# Mutating an antibody Fv against a barnase inhibitor

The target was a barnase inhibitor from Bacteroidota: MKKFTIKADNLTDWKSFHREFKNILGFPDYYGENMNAWIDCVDELTEDEQAVIHIENGKSMRETVPEILDAFLECSAFVNYRKIEAGENPSLLVSLGF

The starting Fv, numbered sequentially along each chain: VH: QVQLQESGPGLVKPSETLSLTCTVSGFKSKSFAIHWVRQAPGKGLEWLGVITYSGDTYYNTPFTSRLTISVDTSKNQFSLKLSSVTAADTAVYYCARTQMTSFVHWGQGTLVTVSS VL: EIVLTQSPDFQSVTPKEKVTITCRASQSVGNRFHWYQQKPDQSPKLLIKHATTLQSGIPSRFSGSGSGTDFTLTINSLEAEDAATYYCQQTLKTPWTFGQGTKLEIK

Structure prediction before any mutation:
């Protein structure tokens, strides 16, 4: 299982969100910095092994960037949805530190 | 299991357009990027470009004016078109897929010869 | 463009010996660096990903080391089937680039 930790303190706007995920999860330099690209990269990342994305102090995002938190959770669920629709097991775990 | 298969004509005349297709199978999920890499006979590997499943493209600098990479998501087919070819474009062409930027999956390659 | 320079271009080696191939990047690539093996008339095969991680199914006699600009592929006890051309690759920055290759032959 691949394990990634991201600090919510570093997720203050969409630019920092995409920068943090690109750097920590190792997205390619051609990463398009949008949530469709995010889904593609996470699908690729979880092709052969499960991954957990843990957001430290994730509760702070509900106050500071609720729209980003909502998109992160929705797109994470969509990654698993695509796996299930393809007849595969879900592959992405999400954990929020509070 | 993942399989990539290149196809297209093996012979192309100078000044014409080289056109190849990469068909991807063995993935049930539809979200992936495809890269194209070529290798001239007896030479090293050359990265040409990438297309994401959503259609974003990035090309190696010498090819930006001649190269078009596209995707047909309904067929899981990726296409490469290289215009105005010369003998220097004679190569084995590969499609390949990464995991965390390493090329884990390669097609078998297809030789394209540019000749009159 | 990040240039990768491999050394040596060619090496003739005796089975069971240790083989070392080096690759130097013109600027730091961190661990966005990989090694491939290619046998005649075959597609490249991933050996080492992210500088040091052995790909699944690759024999443990292969190892990778280094970070930043200087990288090494090691074959600790060469076998006849290891006769091939070896390529390094950086994937930190497009255009992604390969080294020029190192051809290994068996004496």
């Amino acid at each position: 299982m691949k394990k990634f930790t991201i600090k919510a303190d570093n997720l203050t706007d969409w630019k920092s969100f995409h920068r943090e995920f690109k750097n920590i999860l190792g997205f390619p330099d051609y990463y398009g910095e949008n949530m469709n690209a995010w889904i593609d990269c996470v699908d690729e990342l979880t092709e052969d092994e499960q991954a957990v994305i843990h957001i430290e102090n994730g509760k702070s995002m509900r106050e500071t960037v609720p729209e980003i938190l909502d998109a992160f959770l929705e797109c994470s669920a969509f990654v698993n949805y695509r796996k299930i629709e393809a007849g595969e097991n879900p592959s992405l775990l999400v954990s929020l530190g509070f | 299991q993942v399989q990539l298969q290149e196809s297209g004509p093996g012979l192309v005349k100078p000044s014409e357009t080289l056109s190849l297709t990469c068909t991807v199978s063995g993935f049930k999920s539809k979200s992936f990027a495809i890269h194209w890499v070529r290798q001239a006979p007896g030479k090293g590997l050359e990265w040409l470009g990438v297309i994401t499943y959503s259609g974003d493209t990035y090309y190696n600098t010498p090819f930006t004016s001649r190269l078009t990479i596209s995707v047909d998501t309904s067929k899981n087919q990726f296409s490469l078109k290289l215009s105005s070819v010369t003998a220097a474009d004679t190569a084995v062409y590969y499609c390949a897929r990464t995991q965390m930027t390493s090329f884990v999956h390669w097609g078998q390659g297809t030789l394209v010869t540019v000749s009159s | 463009e990040i240039v990768l320079t491999q050394s040596p271009d060619f090496q003739s080696v005796t089975p069971k010996e240790k083989v070392t191939i080096t690759c130097r990047a013109s600027q730091s690539v961190g661990n966005r660096f990989h090694w491939y093996q290619q046998k005649p008339d075959q597609s490249p095969k991933l050996l080492i990903k992210h500088a040091t991680t052995l790909q699944s199914g690759i024999p443990s006699r292969f190892s990778g080391s280094g970070s930043g600009t200087d990288f090494t592929l090691t074959i600790n006890s060469l076998e006849a089937e290891d006769a091939a051309t070896y390529y390094c690759q950086q994937t930190l920055k497009t255009p992604w680039t390969f080294g020029q290759g190192t051809k290994l032959e068996i004496k």

All structures and binding outcomes here were computed predictions, not measurements.

## Asparagine at VH 98

The first mutant had asparagine in place of VH Thr98, which hydrogen-bonded to target Glu44. Predicted affinity decreased, so the starting design remained the parent, the best design so far. Asn98 bonded to target Tyr30 instead, while VH Gln99 and His105 lost their bonds to target Glu47, suggesting a disturbed CDR-H3 loop.

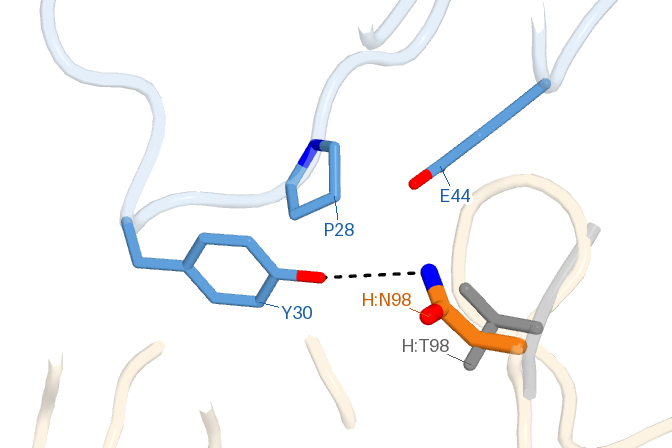
Asparagine (orange) in place of VH Thr98 (gray), with target Pro28, Tyr30 and Glu44 (blue). Throughout, dashed lines are the polar contacts of just the one model drawn; the text follows the consensus of the predictions, so the two can differ.

## Proline at VH 29, arginine at VH 54

Next came proline in place of VH Ser29 and arginine in place of VH Ser54. Ser29 had grazed target Asp43, Ala86 and Glu88, and Ser54 target Asp40. Predicted affinity held about steady, and the parent stayed. Pro29 made no lasting contact. Arg54 formed a salt bridge with Asp40, perhaps offset by repulsion from target Arg82.

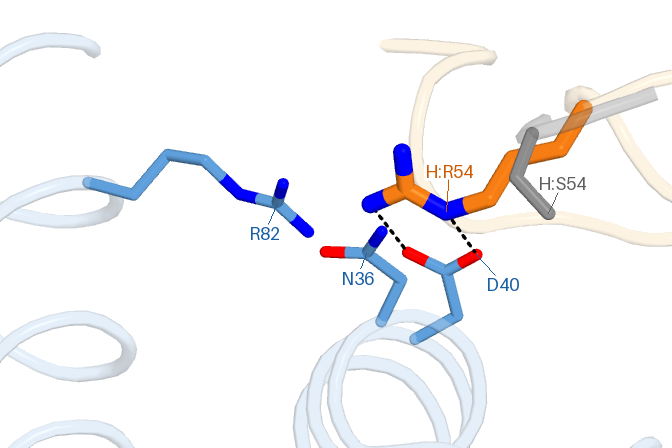
Arginine in place of VH Ser54, with target Asn36, Asp40 and Arg82.

## Valine at VH 29

Valine in place of the lightly engaged VH Ser29 left predicted affinity essentially unchanged and was not kept. Val29 found no steady partner, and packing gained elsewhere may have balanced lost hydrogen bonds.

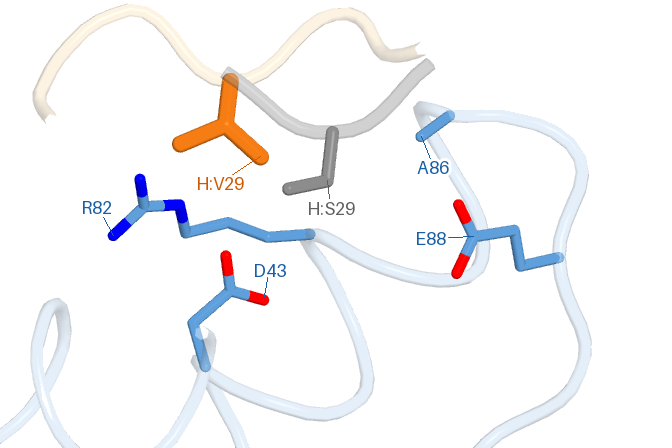
Valine in place of VH Ser29, with target Asp43, Ala86 and Glu88.

## Methionine at VH 29, tryptophan at VH 35

Methionine in place of VH Ser29 accompanied tryptophan in place of VH His35, which packed against and hydrogen-bonded to target Tyr30. The pair was predicted to destabilize the complex. Met29 made no consistent contact, while Trp35 kept the packing but lost the bond, a plausible cost.

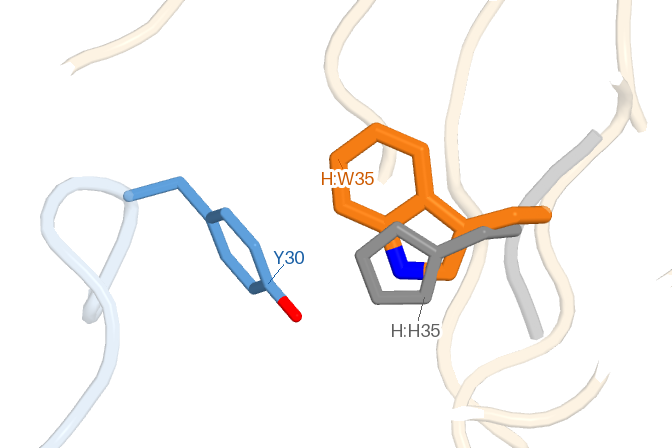
Tryptophan in place of VH His35, with target Tyr30.

## Asparagine at VH 31, tyrosine at VH 50, threonine at VL 96

This mutant combined asparagine in place of VH Ser31, tyrosine in place of VH Val50 and threonine in place of VL Trp96. On the target, the serine had bonded to Asp40, Asp43 and Arg82, the valine touched Tyr30, and the tryptophan engaged Pro28, Asp29 and Tyr30. Predicted affinity decreased sharply. No reliable binding geometry emerged to show why.

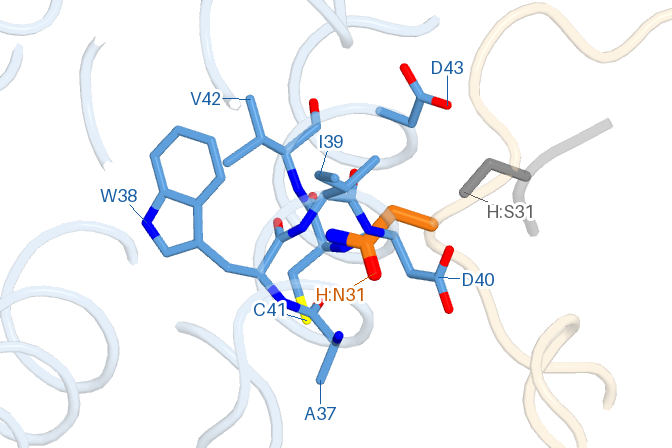
Asparagine in place of VH Ser31, overlaid on the parent's pose, with target Asp40 and Asp43.

## Glutamate at VH 27, phenylalanine at VH 35, tyrosine at VH 97

VH received glutamate in place of Phe27, phenylalanine in place of His35 and tyrosine in place of Arg97. His35 had held target Tyr30, while Phe27 and Arg97 met target Glu47. These mutations were predicted to destabilize the complex greatly. The Fv could not be placed with confidence, though adding an acid and removing a salt bridge near Glu47 could be unfavorable.

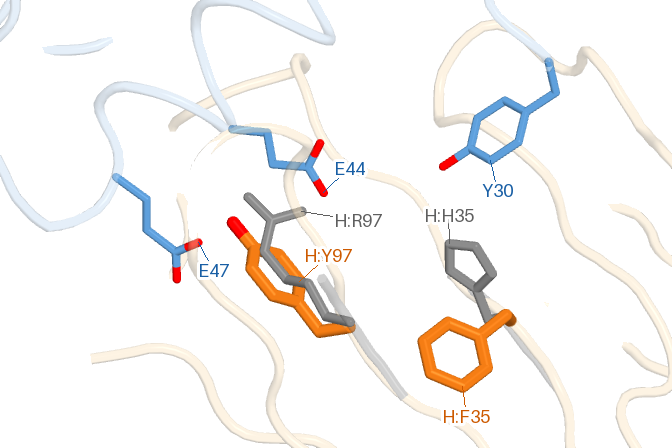
Tyrosine in place of VH Arg97 and phenylalanine in place of VH His35, overlaid on the parent's pose, with target Tyr30, Glu44 and Glu47.

## Leucine at VH 28, asparagine at VH 31, tyrosine at VL 93

Asparagine in place of VH Ser31 returned, with leucine in place of VH Lys28, which touched target Ala86, and tyrosine in place of VL Lys93, which brushed target Asp29. Predicted affinity hardly moved, and the parent stayed. Leu28 met target Glu88, and Asn31 packed without serine's hydrogen bonds. Extra packing around target Tyr30 may have compensated.

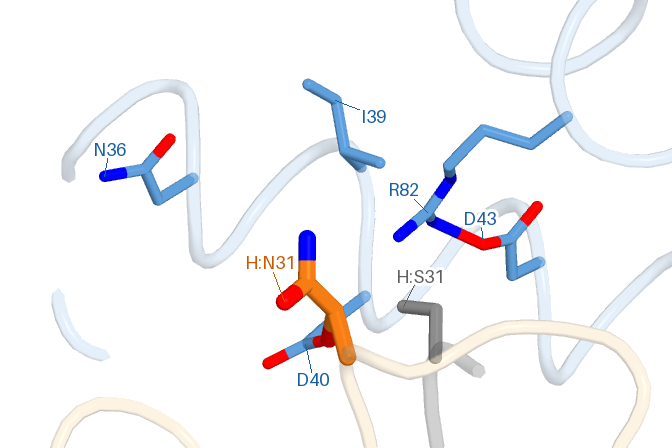
Asparagine in place of VH Ser31, with target Asp40, Asp43 and Arg82.

## Histidine at VH 53, aspartate at VH 54

Histidine in place of VH Tyr53 and aspartate in place of VH Ser54 changed two residues that scarcely reached target Asp40. Predicted affinity increased, making this mutant the parent. His53 packed against Asp40, and VH His105 bonded to target Asp48. Asp54, however, put a like charge near Asp40, so the contacts explained the gain only partly.

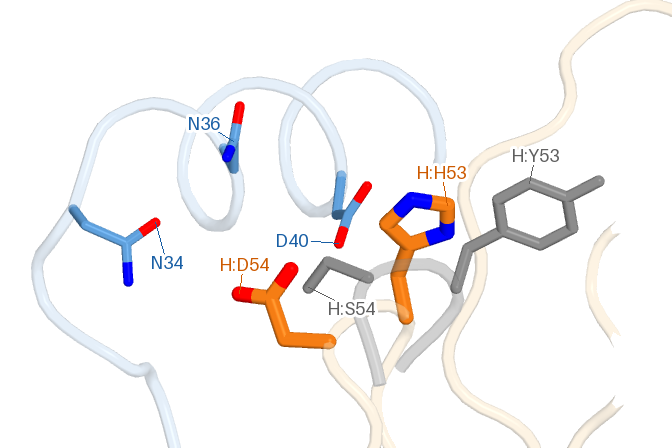
Histidine and aspartate in place of VH Tyr53 and Ser54, with target Asn34, Asn36 and Asp40.

## Arginine at VH 99

Arginine in place of VH Gln99, by now hydrogen-bonded to target Asp48, was predicted to destabilize the complex. Arg99 lay against Asp48 without forming a salt bridge, and VH His105 lost its bond there. Opposite charge alone apparently could not replace well-placed hydrogen bonds.

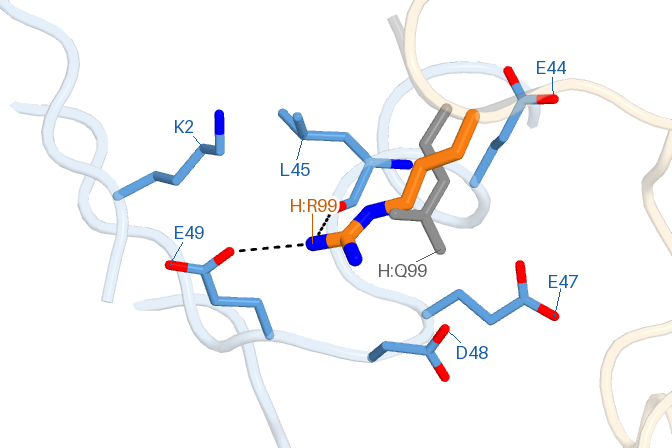
Arginine in place of VH Gln99, with target Glu47 and Asp48.

## Tryptophan at VH 33

With tryptophan in place of VH Ala33, which skimmed target Tyr30 and Glu44, predicted affinity decreased. The large ring reached target Pro28, Tyr30, Asp40 and Cys41, but VH Thr52 lost its packing on Tyr30. The added bulk probably displaced useful contacts.

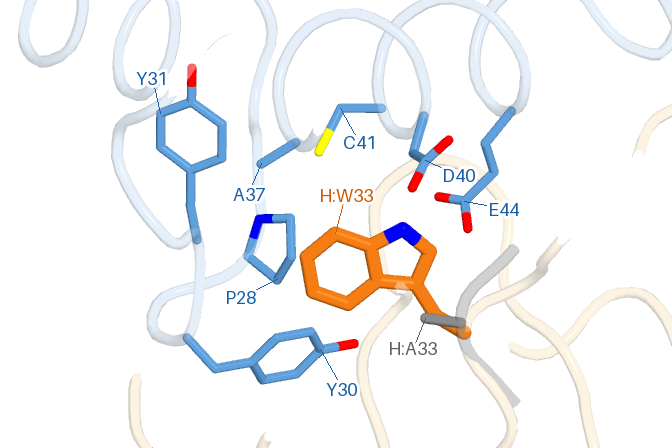
Tryptophan in place of VH Ala33, with target Pro28, Tyr30, Asp40 and Cys41.

## Arginine at VH 31

The next mutation put arginine in place of VH Ser31, which hydrogen-bonded to target Asp40. It was predicted to stabilize the complex greatly and was carried forward. Arg31 formed a salt bridge with Asp40, VH Lys30 gained one with target Asp43, and VH Asp54 bonded to target Asn34. Two adjacent positive side chains likely suited this acidic helix face.

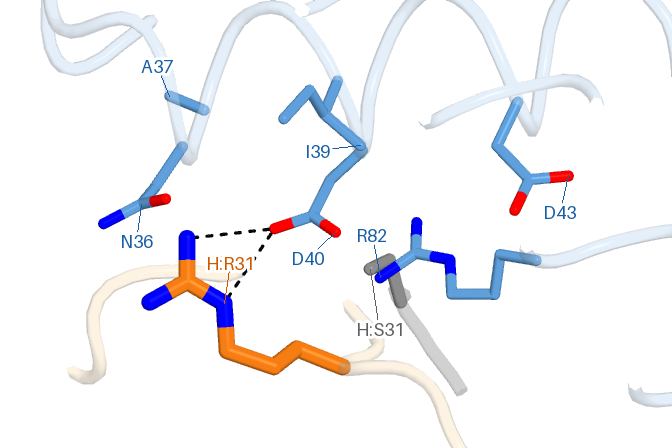
Arginine in place of VH Ser31, with target Asp40, Asp43 and Arg82.

## Tyrosine at VH 27, phenylalanine at VH 31

Tyrosine in place of VH Phe27, which grazed target Glu88, came with phenylalanine in place of the salt-bridging VH Arg31. A large decrease in predicted affinity followed. Neither ring engaged the target firmly, and losing the charge pair with target Asp40 was the likeliest cause.

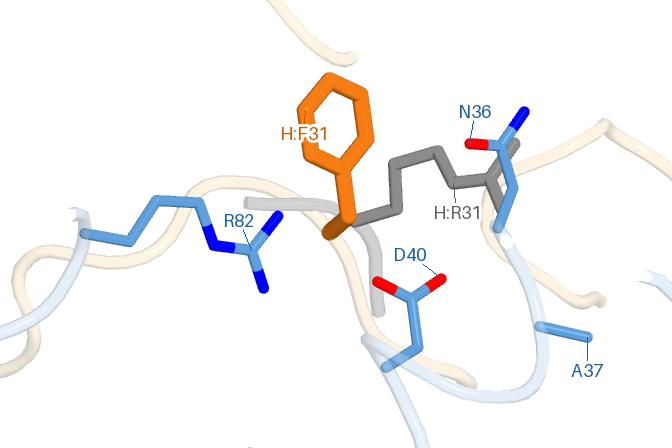
Phenylalanine in place of VH Arg31, with target Asn36 and Asp40.

## Asparagine at VH 53, arginine at VH 98, asparagine at VL 96

This mutant carried asparagine in place of VH His53, arginine in place of VH Thr98 and asparagine in place of VL Trp96. His53 had engaged target Asp40 and Glu44, Thr98 made only glancing contacts, and Trp96 covered target Pro28 through Tyr30. Predicted affinity decreased steeply. Asn53 bonded to target Asp40 and Arg98 paired with target Asp29, but these gains apparently could not offset losses such as the tryptophan's broad packing.

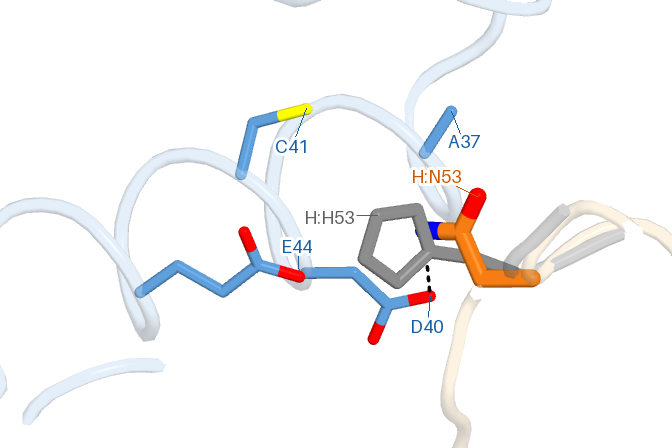
Asparagine in place of VH His53, with target Asp40 and Glu44.

## Aspartate at VH 29, asparagine at VL 93

Aspartate in place of VH Ser29 and asparagine in place of VL Lys93 altered residues that merely brushed target Arg82 and Asp29, respectively. Together they were predicted to destabilize the complex severely. The new aspartate's backbone bonded to Arg82, but VH Lys30 lost its salt bridge and VH Arg31 now sat near that positive target residue, suggesting an unfavorable CDR-H1 rearrangement.

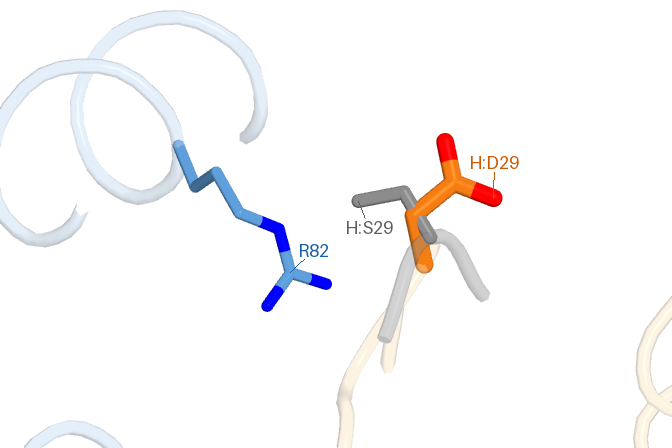
Aspartate in place of VH Ser29, with target Arg82.

## Leucine at VH 35, valine at VL 32, methionine at VL 94

Here the mutations were leucine in place of VH His35, valine in place of VL Arg32 and methionine in place of VL Thr94. The originals had hydrogen-bonded to the target's Tyr30, Phe27 backbone and Asp29, respectively. Predicted affinity decreased greatly. Met94 kept a backbone bond and touched Tyr30, but these nonpolar side chains could not reproduce the other bonds, which probably explained the drop.

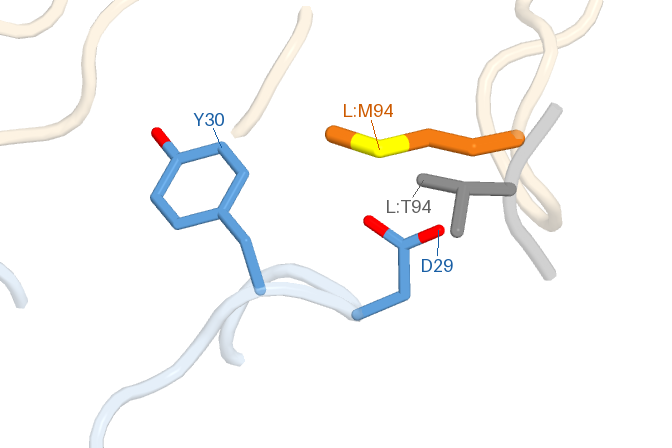
Methionine in place of VL Thr94, with target Asp29 and Tyr30.

## Proline at VH 98, leucine at VH 100, valine at VL 91

Proline in place of VH Thr98 joined leucine in place of VH Met100 and valine in place of VL Thr91. Met100 had rested on target Phe27 and Leu45, while both threonines made only faint contact. Predicted to stabilize the complex, the trio entered the parent. Leu100 extended its packing to target Cys41 and Glu44, and VH Arg97 and VL Lys49 gained salt bridges with target Glu44 and Asp48, respectively. A snugger, stiffer CDR-H3 may have helped, though no mutation was tested alone.

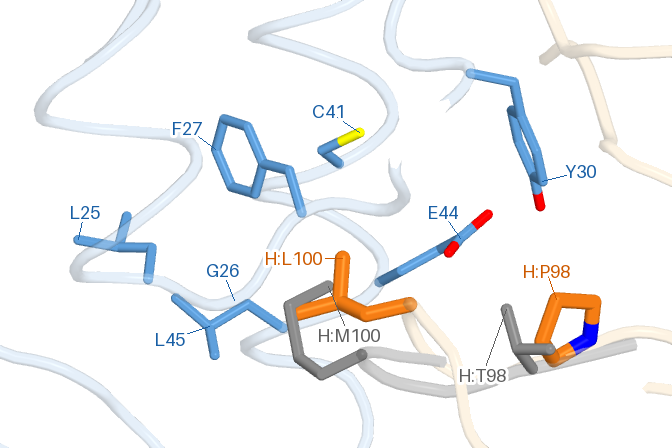
Leucine and proline in place of VH Met100 and Thr98, with target Phe27, Cys41, Glu44 and Leu45.

## Arginine at VH 99, proline at VH 100, lysine at VL 32

This mutant had arginine in place of VH Gln99, proline in place of the closely packed VH Leu100 and lysine in place of VL Arg32. Gln99 and Arg32 had both bonded to the target's backbone. Predicted affinity decreased. Arg99 formed salt bridges with target Glu47 and Asp48, but Pro100 and Lys32 barely reached the target, losses that probably outweighed the new charge pairs.

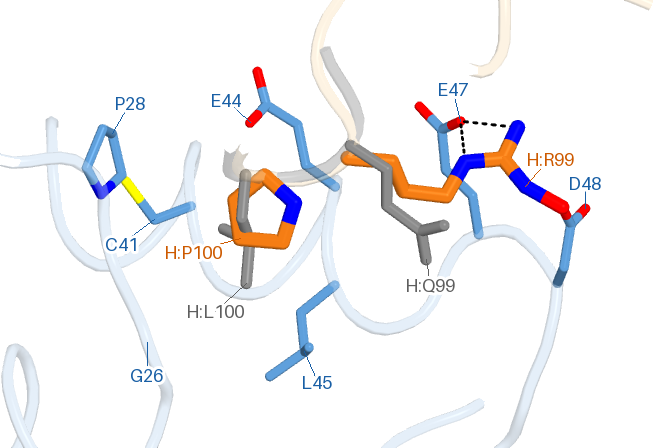
Proline and arginine in place of VH Leu100 and Gln99, with target Leu45, Glu47 and Asp48.

## What this target wants from a binder

The best design carried VH Arg31, His53, Asp54, Pro98 and Leu100 plus VL Val91, with predicted affinity far above the start: VH: QVQLQESGPGLVKPSETLSLTCTVSGFKSKRFAIHWVRQAPGKGLEWLGVITHDGDTYYNTPFTSRLTISVDTSKNQFSLKLSSVTAADTAVYYCARPQLTSFVHWGQGTLVTVSS VL: EIVLTQSPDFQSVTPKEKVTITCRASQSVGNRFHWYQQKPDQSPKLLIKHATTLQSGIPSRFSGSGSGTDFTLTINSLEAEDAATYYCQQVLKTPWTFGQGTKLEIK

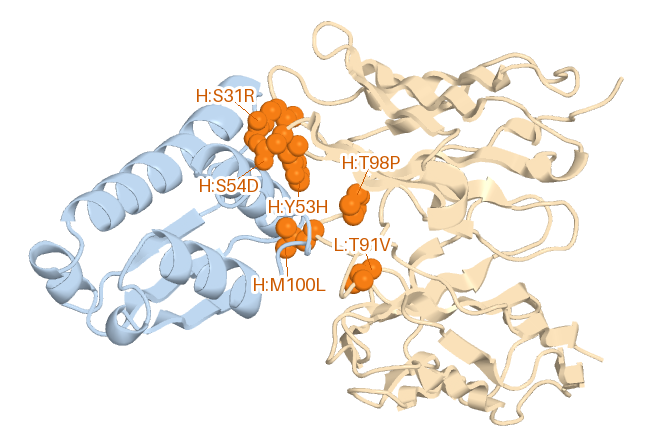
The final complex, with the target pale blue, the Fv pale orange and mutated side chains as orange spheres.

The predictions favored positive side chains at VH 30, 31 and 97, facing target Asp43, Asp40 and the Glu44/Glu47 pair, respectively, supported by hydrogen bonds from VH His53 and Gln99. They also favored a hydrophobic residue such as leucine at VH 100, against target Phe27 and Leu45. The target loop from Gly26 to Tyr30 was best served by aromatic packing from VL Trp96 and hydrogen bonds from VH His35 and VL Arg32.

Bulk at VH 33, asparagine at VH 98 and arginine at VH 99 were each disfavored, as were combinations that removed VH Arg31, VH His35 or VL Trp96, or put aspartate at VH 29. In these models, new contacts often failed to pay for the established ones they displaced.